# Designing a minibinder against an AsnC family protein

A phenylalanine near the end of a β-strand was the most distinctive residue of this site, on an AsnC family protein from Rhodobacterales. The starting design, an 87-residue minibinder, paired a strand of its own with that target strand and laid a helix over the aromatic ring.

Target sequence: MTCVFIQIRCAPGKTYQVADALSLKEVHSEMYSTSGDFDLLLKIYVPEGKDVGRYINELIGPIEGIQRTLTTLTFSAF

Starting binder sequence: HESPEERRRRRARENRREVVKYILQLVDRLRENGYDEEDAEELRREGLRAAYSGPVLMIQVEQDAKGVVVRTIKANGEVVEVLVRKQ

All structures and binding outcomes here were predicted by computation, and none was measured. Each variant was made from, and compared with, the best design so far, called the template.

## The helix and the paired strand

The first mutation, Glu18→Asp, shortened a binder helix residue that rested against target Phe75. Predicted binding was essentially unchanged. Aspartate still reached the ring, so the extra methylene of glutamate appeared dispensable, and the template stayed as it was.

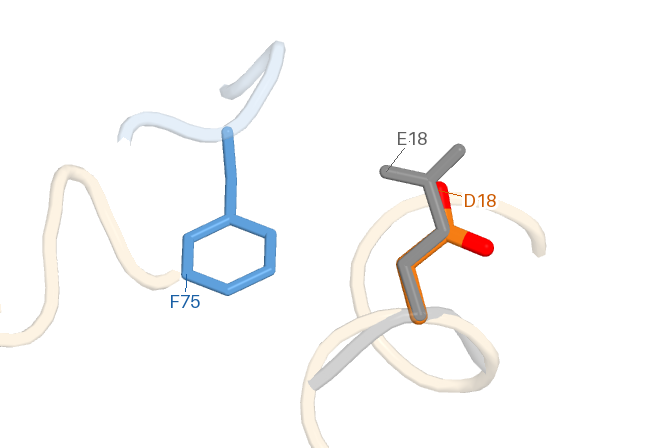
Binder Glu18→Asp beside target Phe75, with the old side chain in gray, the new one in orange and the target in blue. Throughout, dashed lines are the polar contacts of just the one model drawn; the text goes by what most predictions agree on, which may be fewer bonds.

Val19→Gly + Val61→His changed two binder valines, the first lying against target Phe75 and the second sharing a backbone hydrogen bond with target Thr71. The modelled interaction became much weaker. Glycine hardly reached Phe75, while histidine kept the backbone bond and added contact with Thr71. Binder Leu57 lost its backbone bond to Phe75, and binder Pro55 left target Ala77. Glycine removes nonpolar surface and favors helices poorly, which could explain the loss, although the bulky histidine may have contributed.

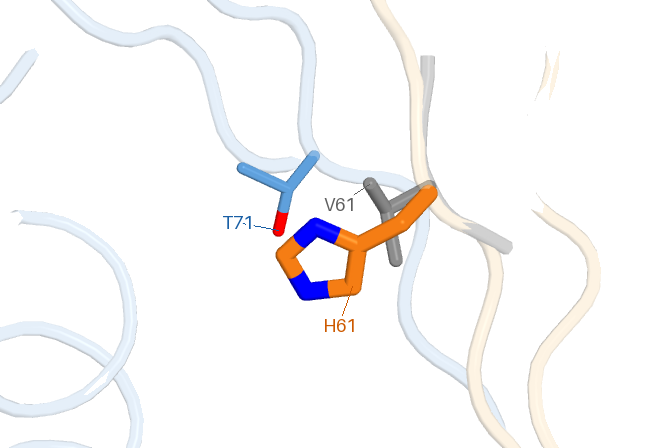
Binder Val61→His beside target Thr71.

Arg13→Glu + Val20→Ile altered two helix positions that had no lasting contact with the target. The variant came out about level in the prediction. Neither new side chain engaged the target, which probably explains why even a charge reversal was tolerated.

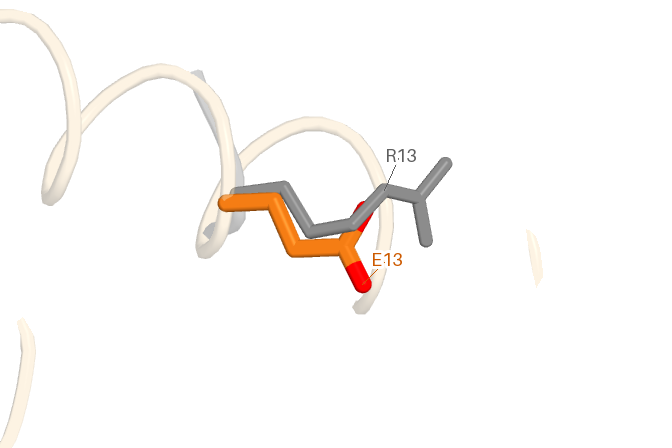
Binder Arg13→Glu, with no target residue near enough to be drawn.

In Leu57→Ala + Leu83→Lys, the first leucine had bonded through its backbone to target Phe75 and leaned on target Phe78, whereas the second lay away from the interface. Predicted binding improved, and this variant became the template. Ala57 kept the backbone bond but gave up Phe78, which now met Ala75 in a binder loop. Lys83 made no steady target contact. The smaller residue at 57 may have let the loop settle against Phe78, but the two mutations were never tested apart.

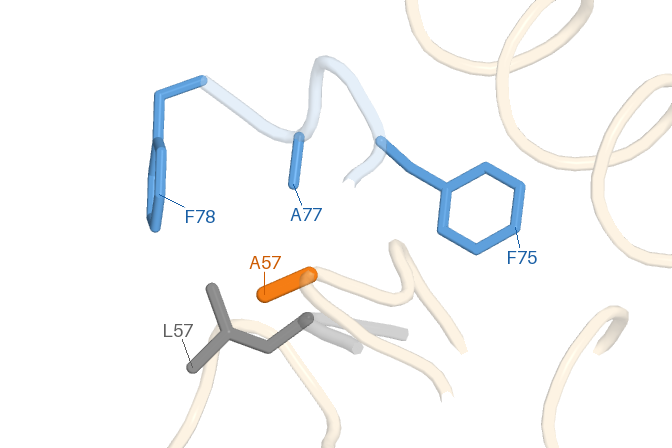
Binder Leu57→Ala with target Phe75, Ala77 and Phe78.

Arg11→Leu + Tyr22→Phe replaced an arginine that only grazed target Phe78 in this template and a tyrosine that lay on target Val52 and Leu73. Predicted affinity hardly moved, and neither mutation was kept. Leu11 also just brushed Phe78, and Phe22 held Leu73 but not Val52. Binder Gln60 gained contact with target Leu70 and lost its hydrogen bond to target Thr72, suggesting that this bond was not essential.

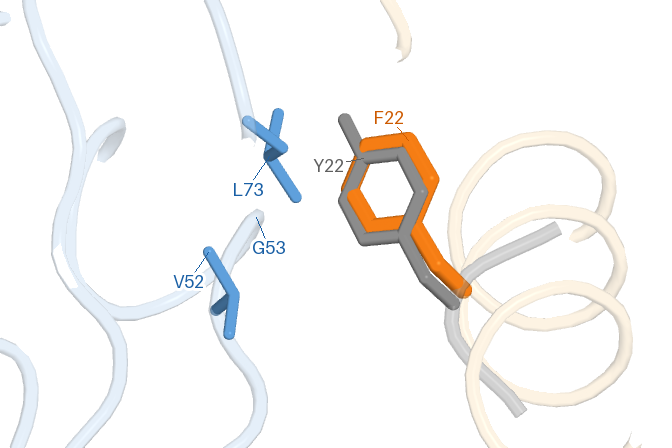
Binder Tyr22→Phe with target Val52, Gly53 and Leu73.

## Polar contacts and aromatic rings along the target strand

Asn15→Lys + Gln60→Leu exchanged two binder amides. Asn15 had hydrogen-bonded to the backbone of target Ser76, and Gln60 had both touched and hydrogen-bonded to target Thr72. By the model, this variant was far less likely to bind. The new side chains touched the same partners without hydrogen bonds. The backbone bond from binder Ala57 to target Phe75 also disappeared, as did the contacts of binder Pro55 and Ala75 with the target's tail. That end of the interface seemed to have loosened, though this pair alone could not show which mutation was responsible.

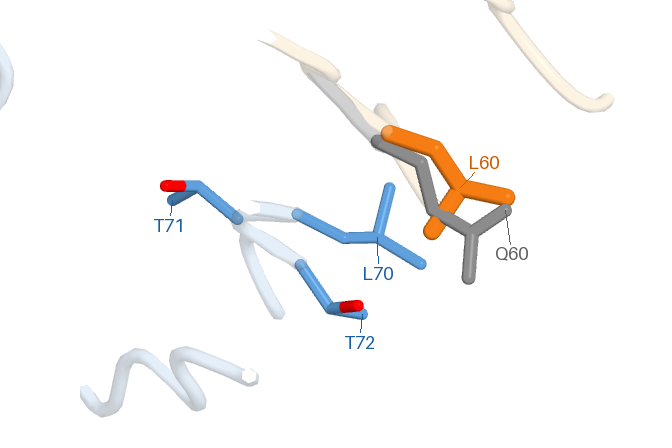
Binder Gln60→Leu with target Leu70, Thr71 and Thr72.

Glu18→Trp + Val56→Leu enlarged the glutamate resting on target Phe75 and a loop valine that barely reached target Phe75 and Ala77. The variant came out behind in the prediction. Tryptophan hydrogen-bonded to target Thr2 and spread over Thr2, Leu73 and Phe75, and leucine also pressed on Phe75. However, binder Ala57 lost its backbone bond, and binder Pro55 and Ala75 again lost their partners. Extra bulk around the ring may have displaced the end of the paired strand.

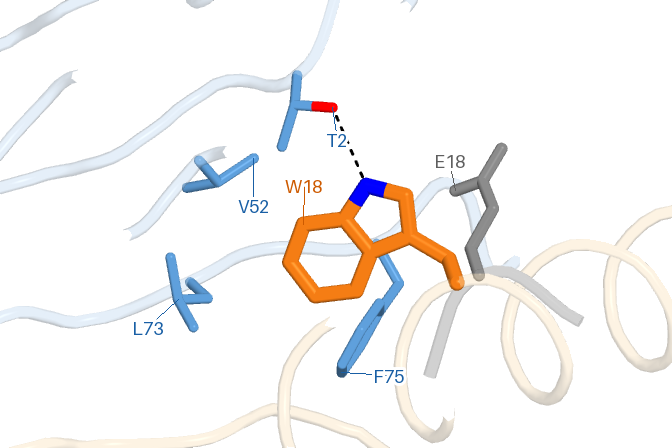
Binder Glu18→Trp with target Thr2, Val52, Leu73 and Phe75.

Next came Arg11→Phe + Glu62→Arg. Binder Arg11 had been at the fringe of target Phe78, while Glu62 had lain across target Arg68 and Leu70 and formed a salt bridge with Arg68. Predicted affinity was lower. Phe11 only skimmed target Ser76 and Phe78, and Arg62 kept contact with Arg68 but lost both the salt bridge and Leu70. Repulsion between the two arginines was a plausible cause.

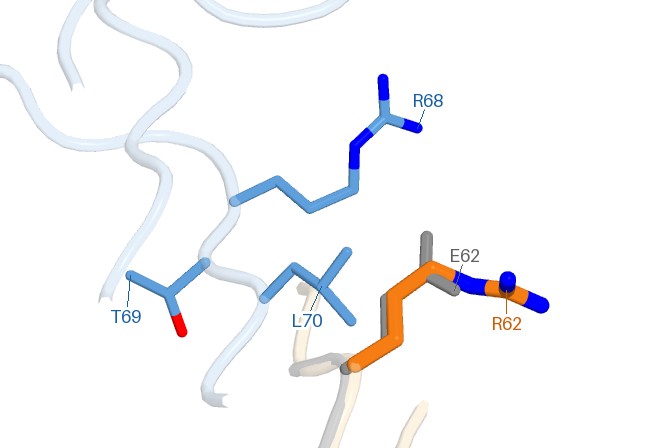
Binder Glu62→Arg with target Arg68, Thr69 and Leu70.

Tyr22→Phe was then tried alone, removing the hydroxyl from the binder ring that covered target Val52 and Leu73. The modelled interaction was about as strong as before, and the template retained tyrosine. This time phenylalanine touched both residues, implying that the ring was enough for this nonpolar patch.

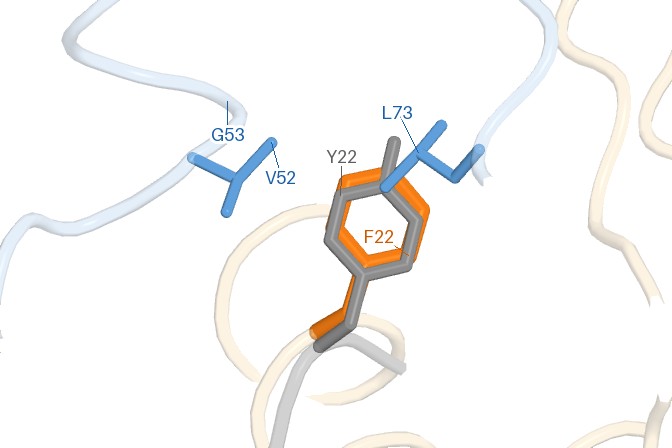
Binder Tyr22→Phe as a single mutation, with target Val52, Gly53 and Leu73.

Asn15→Phe changed only the binder residue that hydrogen-bonded to the backbone of target Ser76. Predicted binding was reduced. The ring lay against Ser76 but could not form that bond. Binder Ala57 lost its backbone bond to target Phe75, Pro55 left target Ala77, and Gln60 lost its bond to target Thr72. Since the Lys15 variant had shown similar losses, the small amide probably helped to hold the target's tail in place.

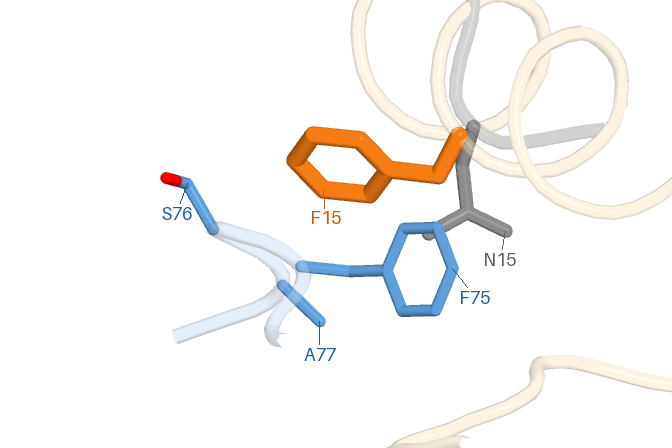
Binder Asn15→Phe with target Phe75, Ser76 and Ala77.

Ala57→Phe + Ile59→Leu modified two binder strand residues, whose backbones bonded to target Phe75 and Leu73, respectively. Ile59 also touched the Phe75 ring. The model rated the variant less likely to bind. Both backbone bonds survived, Leu59 still met Phe75, and Phe57 reached target Ala77 and Phe78. However, binder Ala75 lost Phe78, and Gln60 lost its hydrogen bond. As with the original leucine, a large residue at 57 may have kept the binder loop away from Phe78, although losing the strand-favoring isoleucine could also have mattered.

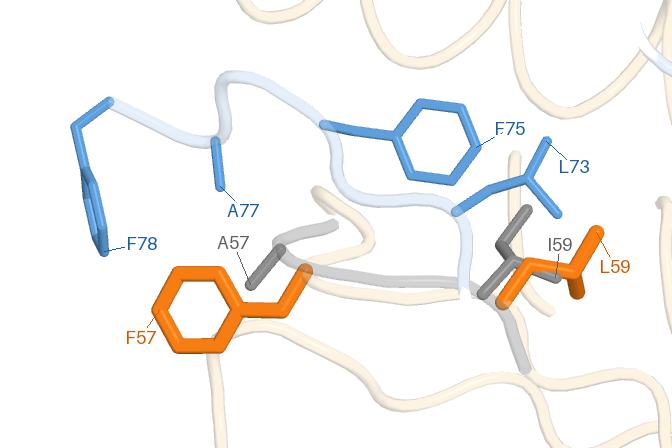
Binder Ala57→Phe + Ile59→Leu with target Leu73, Phe75, Ala77 and Phe78.

## The charged flank and the target's tail

Arg11→Gln + Glu62→Arg returned to the binder arginine that grazed target Phe78 and the glutamate that bridged to target Arg68. The modelled interaction got weaker. Gln11 made no lasting target contact, and Arg62 again touched Arg68 without a salt bridge or contact with Leu70. Arg62 was common to both weakened variants, and leucine had been tolerated at 11, so position 62 was the likelier cause.

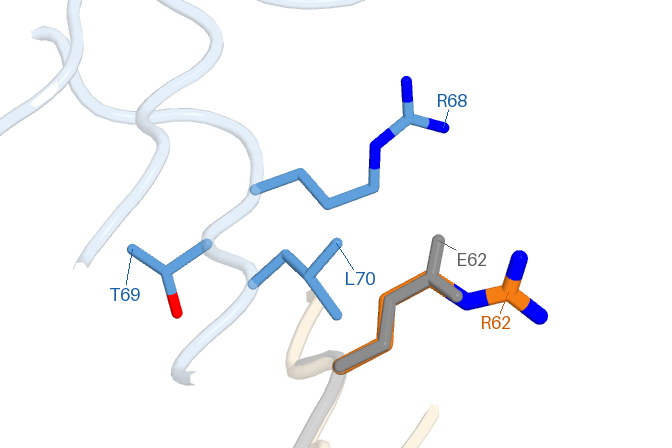
Binder Glu62→Arg, from the variant carrying Gln11, with target Arg68, Thr69 and Leu70.

Glu62→Ile placed an uncharged side chain where glutamate had covered target Arg68 and Leu70 and supplied the salt bridge. Predicted binding stayed about the same, and the mutation was not carried forward. Isoleucine covered both residues, and binder Asp64 took over the bridge to Arg68. Binder Gln60 traded its hydrogen bond for contact with Leu70. Position 62 thus appeared not to need a negative charge when a neighbor could provide one.

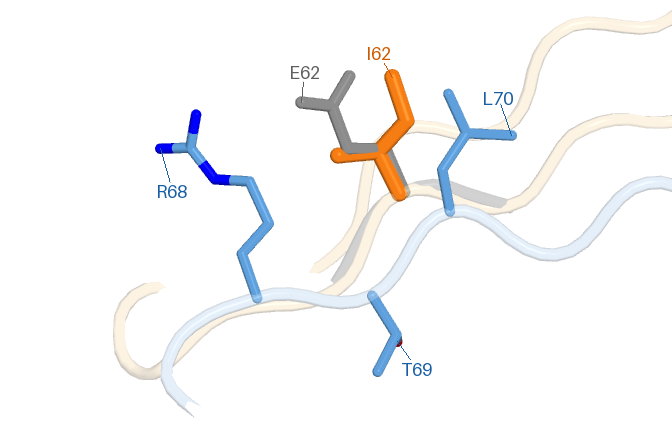
Binder Glu62→Ile with target Arg68, Thr69 and Leu70.

Arg29→Leu changed a binder helix residue that sat against Gly53 in the target's helix. Predicted affinity was higher, and the variant became the new template. Leucine lay against both Gly53 and target Arg54. Binder Glu32 formed a salt bridge with Arg54, seen in the starting design but absent from the previous template, and binder Gln60 gained contact with target Leu70. Leucine probably suited the flat surface at the glycine and the aliphatic stem of Arg54, while removing a positive charge next to that arginine.

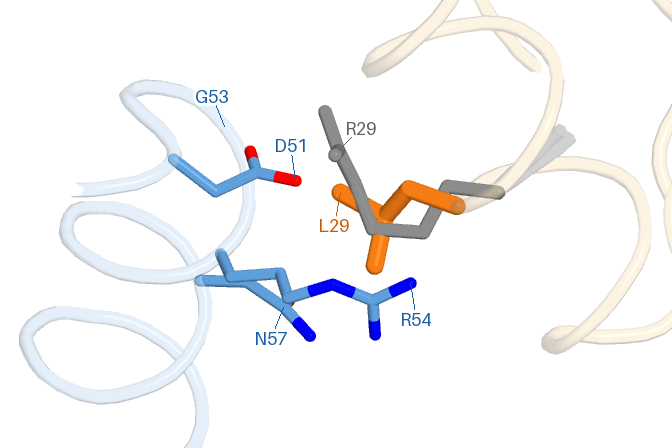
Binder Arg29→Leu with target Asp51, Gly53, Arg54 and Asn57.

Met58→Trp + Ala75→Leu enlarged a binder methionine that lightly brushed the target strand from Thr72 to Phe75, along with the loop alanine that touched target Phe78. The variant fell behind in the prediction. Trp58 rested on Thr72, Leu75 reached target Ala77 as well as Phe78, and binder Val56 met target Phe75. In exchange, binder Pro55 lost Ala77 and Gln60 lost its bond to Thr72. Crowding by either larger side chain was possible, but the contacts did not settle the cause.

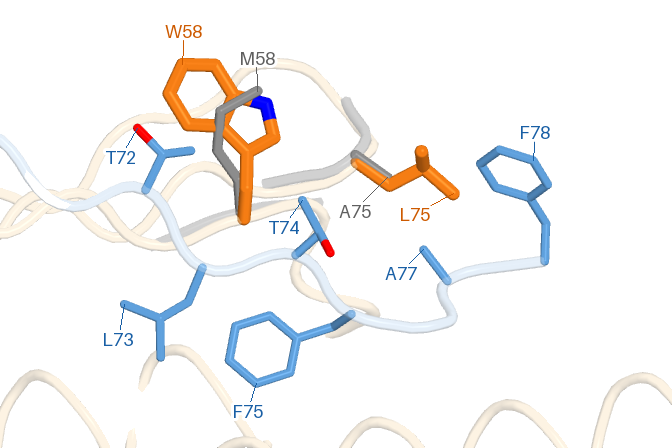
Binder Met58→Trp + Ala75→Leu with target Thr72, Leu73, Thr74, Phe75, Ala77 and Phe78.

Glu18→Asp was repeated on the Leu29 template, where the glutamate still rested on target Phe75. Once more, predicted binding was effectively unchanged. Aspartate preserved the contact, suggesting that either acid could sit beside the ring, and the template kept glutamate.

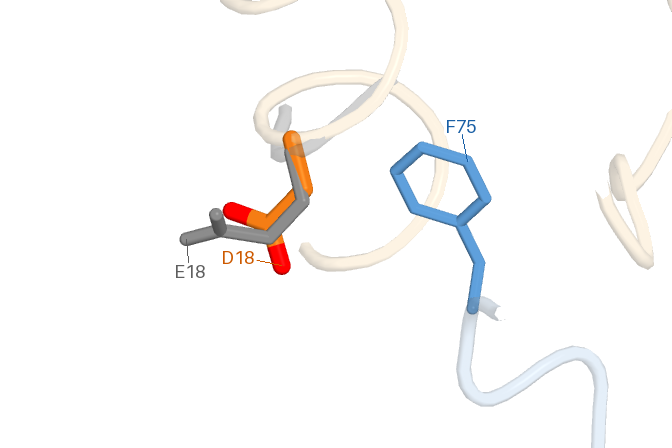
Binder Glu18→Asp on the Leu29 template, beside target Phe75.

## The interface as a whole

The best design overall carried Arg29→Leu + Leu57→Ala + Leu83→Lys. Its predicted binding was greatly improved over the starting design, and its interface was modelled with confidence.

Final binder sequence: HESPEERRRRRARENRREVVKYILQLVDLLRENGYDEEDAEELRREGLRAAYSGPVAMIQVEQDAKGVVVRTIKANGEVVEVKVRKQ

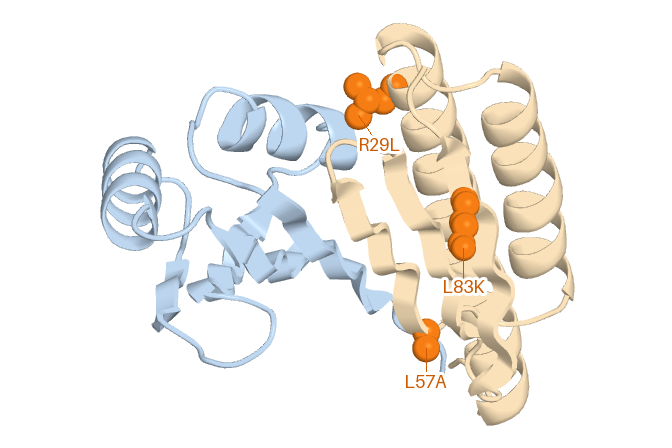
The final complex, with the target in pale blue, the binder in pale orange and the side chains that differ from the start as orange spheres.

The predictions favored a binder whose strand paired along the target, with backbone bonds from binder positions 57, 59, 61 and 63 to target Phe75, Leu73, Thr71 and Thr69. Every variant that lost the bond to Phe75 came out behind in the prediction. Around that ring, the preferred design had Val19, Ile59 and either acid at 18, while tyrosine or phenylalanine at 22 covered target Val52 and Leu73.

Single mutations gave the clearest guidance. The model favored asparagine at binder position 15, bonded to the backbone of target Ser76, and leucine at 29, against target Gly53 and Arg54, with binder Glu32 nearby to pair with the arginine. Glutamate or isoleucine served at 62, with an acid at 62 or 64 facing target Arg68. Small residues at binder positions 57 and 75 appeared to suit target Phe78, although that evidence came from paired mutations.

The predictions argued against replacing Asn15 with a bulky residue and against placing a positive charge opposite target Arg68. Less certainly, they disfavored glycine at 19 or histidine at 61, and added bulk around target Phe75 and Phe78, where new side-chain contacts repeatedly came at the expense of existing ones.